# Designing a nanobody against a four-helix bundle

The target is a four-helix bundle protein from a Planctomycetota bacterium. Its binding site is mostly helical, with leucines lying among charged and polar side chains.

Target sequence: MASDGFRGLMVWQRSMDAAELVHSLSRSFPKDELYGMVSQLRRASTSVPMNIAEGYKRRRYKKDYVKFLIMAHGSEAEMETALELCVRFKYVDAERGSKLIAEYDEIGRMLSSLIDKIDGA

The binder is a 117-residue nanobody, numbered sequentially rather than by an antibody scheme.

Starting sequence: EVQLVESGGGLVQPGGSLRLSCAASGGDFSTGLMGWFRQAPGKEREFVAAILWRIGMGAYADSVKGRFTISADNSKNTAYLQMNSLKPEDTAVYYCAKRSLGEWADWGQGTLVTVSS

All structures and outcomes here are computed predictions, with no binding measurements behind them. Each mutant is compared with the parent sequence, meaning the best design so far. Replacements are always in the binder.

## 1. Leu33Val

Q: Does Leu33Val help, hurt or leave binding alone?

A: It is predicted to be neutral, and the parent stays. In CDR1, leucine rests against the target's Asp17 and Glu20, while the shorter valine reaches only Asp17. New framework contacts with target Arg27 and Ser28 may compensate.

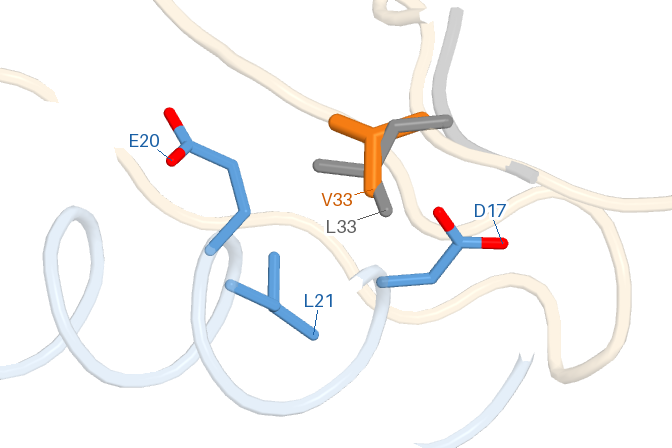
Leu33Val beside Asp17, Glu20 and Leu21, with the old side chain gray, the new one orange and target residues blue. Only one of the repeated predictions is pictured each time, with dashes for its possible hydrogen bonds; a bond that most other predictions lack is treated as absent in the text.

## 2. Met57Leu/Arg99Phe/Leu101Arg

Q: Plainly, does Met57Leu/Arg99Phe/Leu101Arg help or harm?

A: It greatly helps predicted binding and becomes the parent sequence. In CDR2, Leu57 keeps methionine's contacts with target Leu21, Arg96 and Leu100, losing Leu25. In CDR3, Phe99 gives up a salt bridge to target Glu20 but lies against both Asp17 and Glu20. Where leucine touched target Gln13, Arg101 adds a salt bridge to Asp4 and a hydrogen bond to the Arg7 backbone. Binder Trp104 also gains a hydrogen bond to Glu20. No single replacement can take the credit.

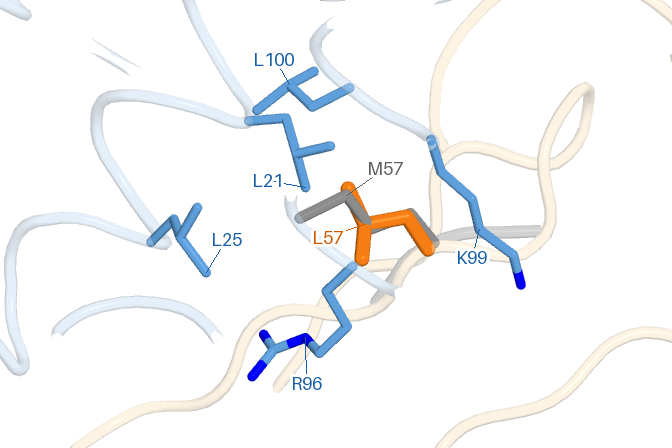
Met57Leu with target Leu21, Leu25, Arg96, Lys99 and Leu100.

## 3. Gly56Asp

Q: Before I order Gly56Asp, does it hurt binding?

A: No, it is predicted to help, and it is carried forward. The CDR2 glycine only grazes target Lys99. Aspartate makes a backbone hydrogen bond and a salt bridge with that lysine, which probably explains the gain.

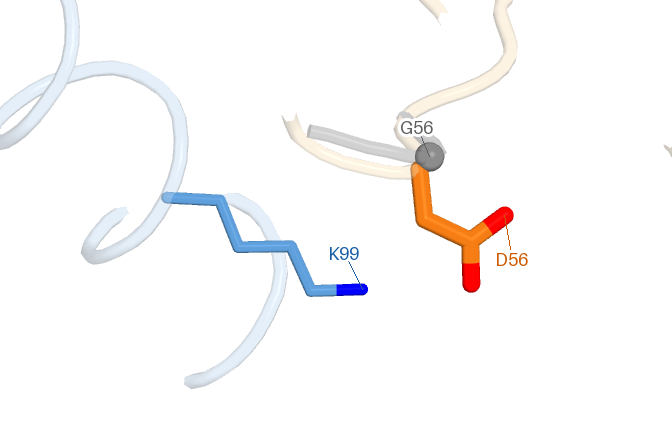
Gly56Asp with target Lys99.

## 4. Arg101Glu

Q: Would you expect Arg101Glu to loosen the binder's hold?

A: Yes, the modelled hold loosens, so arginine stays. Its bonds to target Asp4 and Arg7 disappear, and glutamate merely brushes Ser3, Arg7, Trp12 and Gln13. A negative charge seems ill suited to a position whose partner is an aspartate.

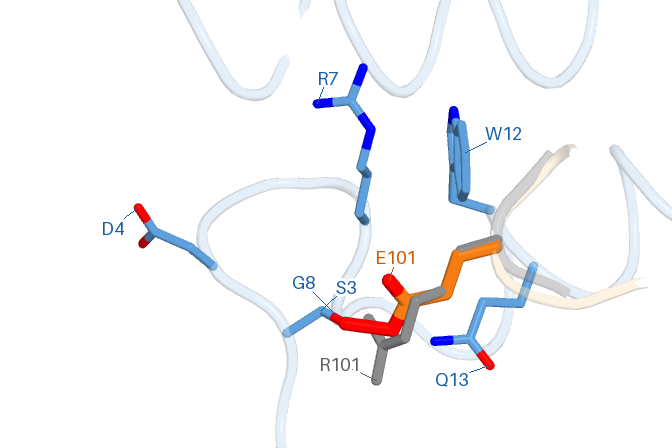
Arg101Glu with target Ser3, Asp4, Arg7, Gly8, Trp12 and Gln13.

## 5. Leu52His/Trp53Leu

Q: What would you anticipate from Leu52His/Trp53Leu?

A: A large predicted improvement, making this the parent sequence. In CDR2, His52 keeps leucine's contact with target Leu21 and adds Asp17, a mixed surface that may suit a polar ring. Neither residue at 53 touches the target steadily, though an indirect effect is possible. Elsewhere, binder Phe47 gains target Arg27, and Arg101 settles against Asp4 but loses its Arg7 bond. The two replacements' contributions cannot be separated.

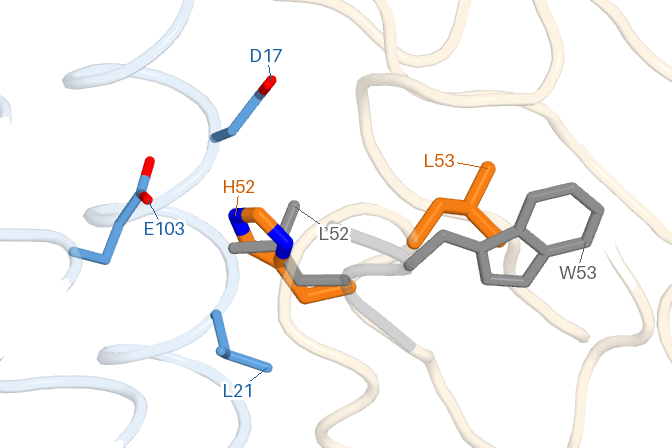
Leu52His/Trp53Leu with target Asp17, Leu21 and Glu103.

## 6. Arg54Gly

Q: How does Arg54Gly rate: helpful, harmful or neutral?

A: Harmful, by prediction, so it is dropped. This CDR2 arginine forms salt bridges with target Glu103 and Glu106 and lies against Arg14 despite their like charges. Glycine keeps no steady contact, and binder Leu33 also loses target Asp17. The missing side chain is the likely cause.

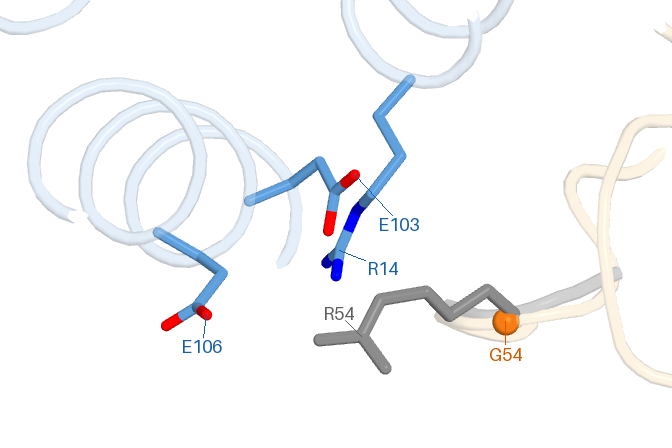
Arg54Gly with target Arg14, Glu103 and Glu106.

## 7. Leu33His/Arg101Asp/Trp104Tyr

Q: Is Leu33His/Arg101Asp/Trp104Tyr good or bad for binding?

A: Very bad in the prediction, which finds no reliable binding position; the parent stays. In the parent, Leu33 touches target Asp17 and Glu20, Arg101 pairs with Asp4, and Trp104 hydrogen-bonds to Glu20. Asp101 repeats the charge reversal of mutant 4 and is a suspect, but all three may contribute.

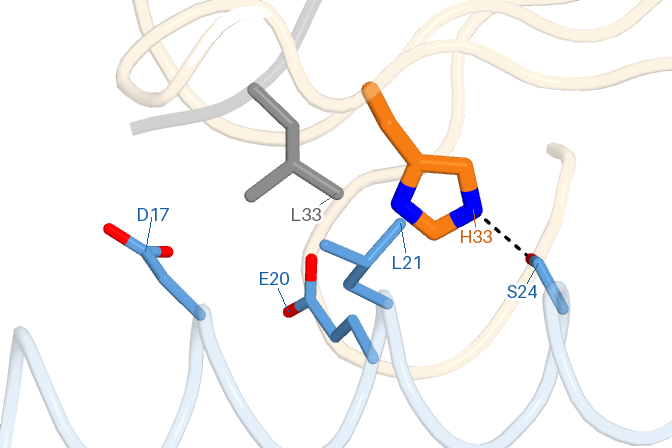
Leu33His with target Asp17, Glu20, Leu21 and Ser24.

## 8. Phe99Leu/Gly102Arg

Q: If I order Phe99Leu/Gly102Arg, will binding suffer?

A: Yes, predicted binding suffers badly, and neither replacement is kept. Phe99 spans target Met16, Asp17 and Glu20, whereas leucine reaches only Glu20. Also in CDR3, Gly102 skims target Trp12 and Met16, while arginine finds no stable partner. Lost aromatic coverage, added bulk or both could be responsible.

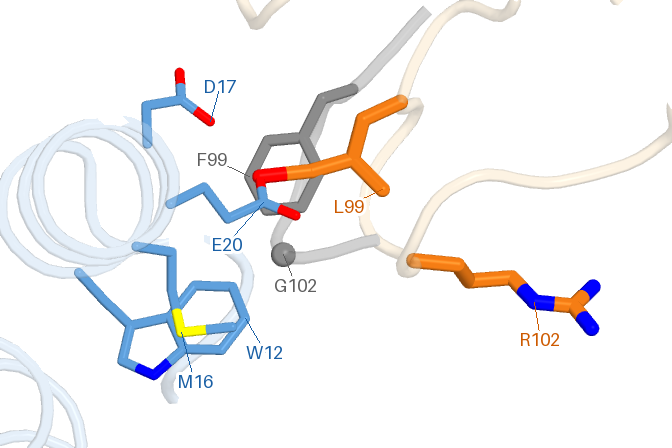
Phe99Leu/Gly102Arg with target Trp12, Met16, Asp17 and Glu20.

## 9. Leu33Val/Gly58Ser/Phe99Leu

Q: Should Leu33Val/Gly58Ser/Phe99Leu weaken the binder's grip?

A: Yes, the computed grip is far weaker, so the parent stands. Val33 keeps target Asp17 and trades Glu20 for Leu21. In CDR2, Ser58 preserves glycine's backbone hydrogen bond to target Arg96. Leu99 again loses Met16 and Asp17. Since Leu33Val was neutral on an earlier parent, suspicion falls on removing the phenylalanine ring, though that replacement is never tested alone.

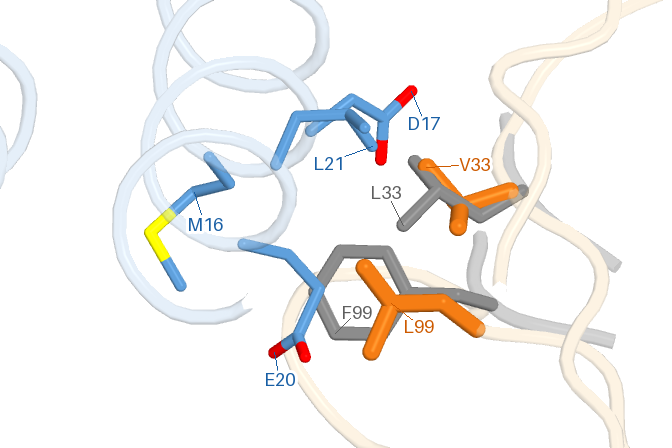
Leu33Val/Phe99Leu with target Met16, Asp17, Glu20 and Leu21.

## 10. Leu57Tyr/Gly58Thr/Ala59Val

Q: What outcome would Leu57Tyr/Gly58Thr/Ala59Val bring?

A: A predicted decline, and it is set aside. Locally, contacts grow: Tyr57 adds target Leu100 to Leu21 and Arg96, Thr58 still hydrogen-bonds to Arg96, and Val59 adds Leu21 to Ser24 and Leu25. However, binder Leu33 and His52 both lose target Asp17, and Phe47 loses Arg27. The bulkier CDR2 stretch may nudge the rest of the binder out of place.

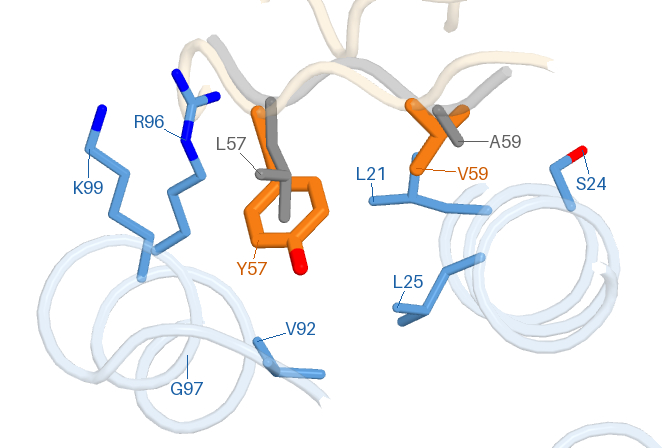
Leu57Tyr/Ala59Val with target Leu21, Ser24, Leu25, Arg96 and nearby residues.

## 11. Leu33Arg/Asp56Ser/Leu57Tyr

Q: Would you rate Leu33Arg/Asp56Ser/Leu57Tyr helpful, harmful or neutral?

A: Very harmful, as modelled; no dependable complex emerges and the parent stays. The replacements put a long, charged side chain where leucine meets target Asp17 and Glu20, remove the acid near Lys99, and enlarge the residue against Leu21 and Arg96. Without new contacts to inspect, the cause is unresolved.

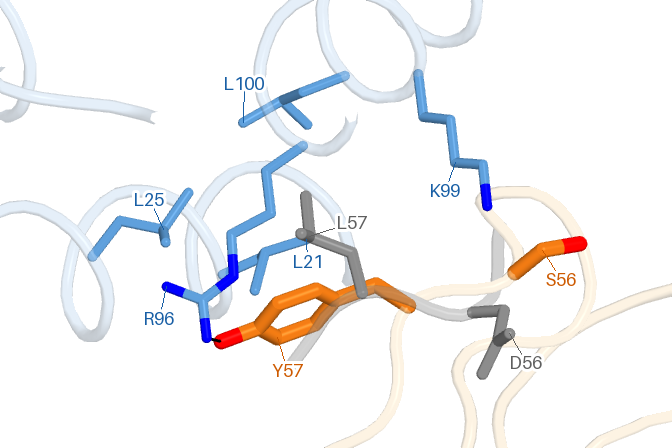
Asp56Ser/Leu57Tyr with target Leu21, Leu25, Arg96, Lys99 and Leu100.

## 12. Arg54Lys/Ile55Val/Leu57Ala

Q: Simply put, does Arg54Lys/Ile55Val/Leu57Ala help or harm?

A: It severely harms predicted binding, leaving the binder's placement uncertain, and is discarded. Lysine keeps the charge that faces target Glu103 and Glu106. In the parent, Ile55 lies against target Lys99, Leu100 and Glu103, and Leu57 against Leu21 and Arg96. Shrinking both plausibly leaves those target leucines poorly covered.

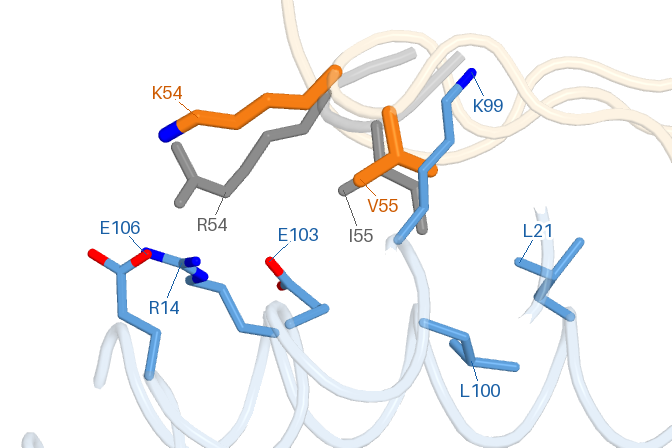
Arg54Lys/Ile55Val laid onto the parent's pose, with target Arg14, Leu21, Lys99, Leu100, Glu103 and Glu106.

## 13. Ile55Arg

Q: Before Ile55Arg goes on the order sheet, does it cost any binding?

A: Yes, a great deal by prediction, so isoleucine stays. This replacement alone leaves the model without a trustworthy bound arrangement. Although target Glu103 offers an opposite charge, arginine probably fits poorly against Leu100 and may be repelled by Lys99.

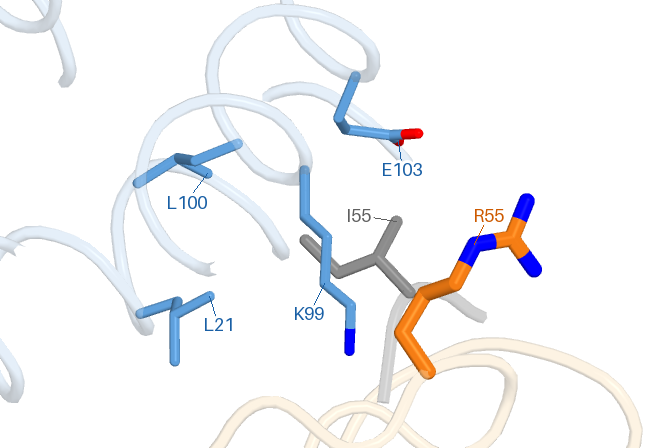
Ile55Arg laid onto the parent's pose, with target Leu21, Lys99, Leu100 and Glu103.

## 14. Arg54Thr

Q: Would you expect a looser hold with Arg54Thr?

A: Yes, the predicted hold loosens, and the parent stays. Like glycine, threonine makes no lasting contact with target Arg14, Glu103 or Glu106. Binder Leu33 and His52 also lose Asp17. A short, uncharged side chain apparently cannot stand in here.

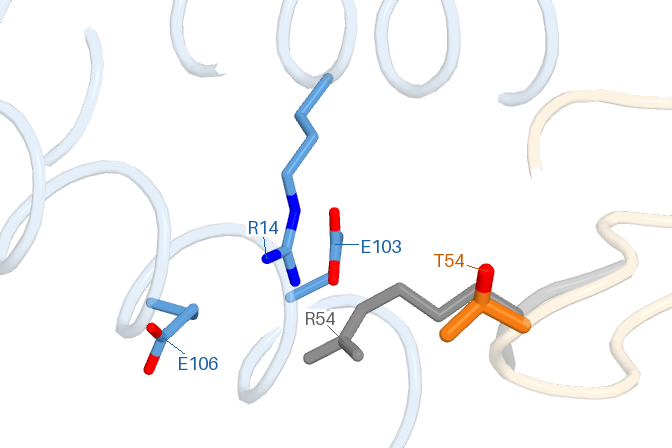
Arg54Thr with target Arg14, Glu103 and Glu106.

## 15. Leu33Gln/Ile55Tyr/Asp56Trp

Q: If you tried Leu33Gln/Ile55Tyr/Asp56Trp, what would you anticipate?

A: A steep predicted decline, with no credible docking, so none is retained. Glutamine replaces the leucine on target Asp17 and Glu20, while large rings replace the isoleucine on Leu100 and the aspartate by Lys99. Crowding in CDR2 is plausible, but no contacts are available to confirm it.

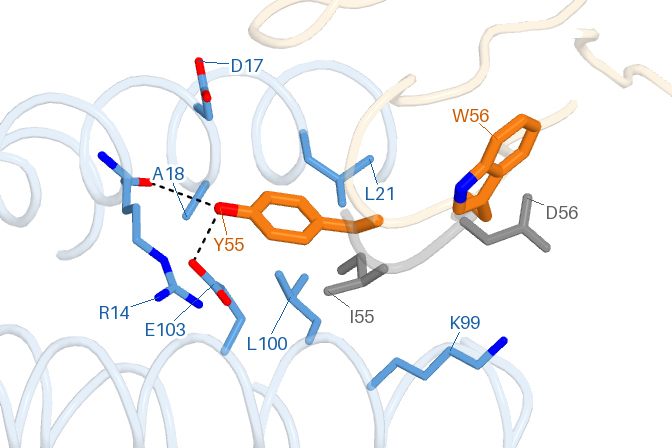
Ile55Tyr/Asp56Trp with target Leu21, Lys99, Leu100, Glu103 and nearby residues.

## 16. Arg54Lys

Q: Does Arg54Lys help, hurt or make little difference?

A: It makes little predicted difference, and the parent stays. Lysine still lies against target Arg14 but lacks the salt bridges to Glu103 and Glu106. Those bridges therefore seem dispensable; length, positive charge or both may be what glycine and threonine lack. This also points to the other two replacements in mutant 12.

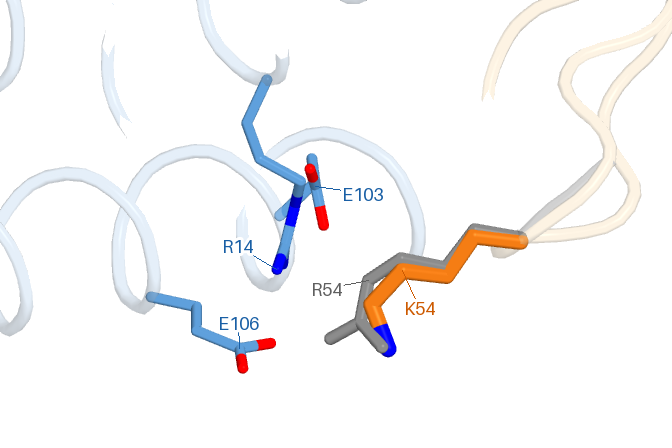
Arg54Lys with target Arg14, Glu103 and Glu106.

## 17. His52Lys/Trp104Arg

Q: In plain terms, does His52Lys/Trp104Arg help or harm?

A: It does major harm in the prediction, which yields no convincing complex, and is not kept. In the parent, His52 touches target Asp17 and Leu21, while Trp104 rests on Glu20 and hydrogen-bonds to it. Positive charges look like natural partners for these acids, but flexible chains may be poor substitutes for the rings. Either replacement could be responsible.

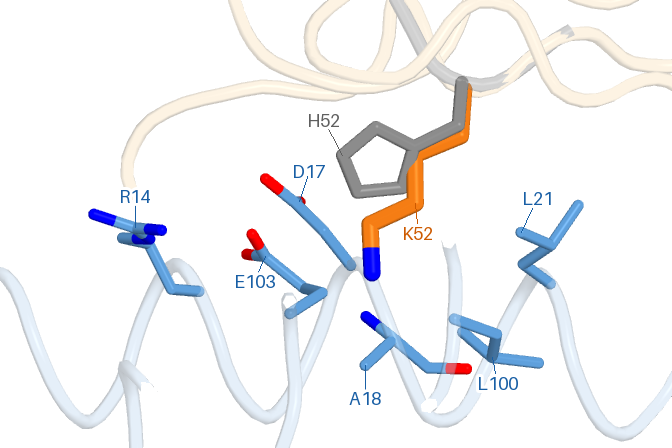
His52Lys laid onto the parent's pose, with target Asp17, Leu21 and nearby residues.

## The best design

The best design is mutant 5, carrying Leu52His/Trp53Leu/Gly56Asp/Met57Leu/Arg99Phe/Leu101Arg. It is predicted to bind far better than the starting nanobody, with a confidently modelled interface.

Final sequence: EVQLVESGGGLVQPGGSLRLSCAASGGDFSTGLMGWFRQAPGKEREFVAAIHLRIDLGAYADSVKGRFTISADNSKNTAYLQMNSLKPEDTAVYYCAKFSRGEWADWGQGTLVTVSS

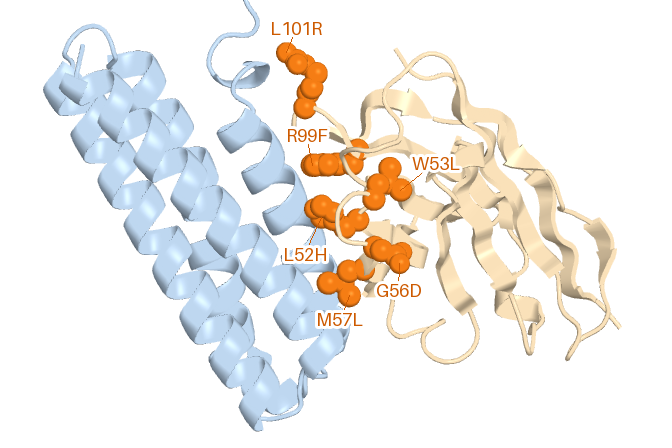
The final complex, with the target pale blue, the binder pale orange and side chains that differ from the start as orange spheres.

## What this target wants

The predictions favor aliphatic side chains in CDR2, Ile55 and Leu57, over the target's Leu100 and Leu21. Beside them, they favor a long, positive residue at 54, arginine or lysine, and aspartate at 56 near target Lys99, although its salt bridge comes and goes between models.

Along the target's Asp17 and Glu20, they favor Leu33 and the rings of His52, Phe99 and Trp104, with the evidence for those rings coming from combined replacements. Arg101 supplies a positive partner for target Asp4. The backbones of binder Gly32 and Gly58 bond to target Asp17 and Arg96, while framework Phe47 and Lys65 cover Ser24, Arg27 and Ser28.

The predictions argue against an acid at 101, arginine at 55 and short, uncharged residues at 54. More tentatively, they discourage leucine at 99, shrinking 55 and 57 together, and adding bulk across 55 to 59. On this surface, a nearby opposite charge is not reason enough to give up a well-fitted side chain.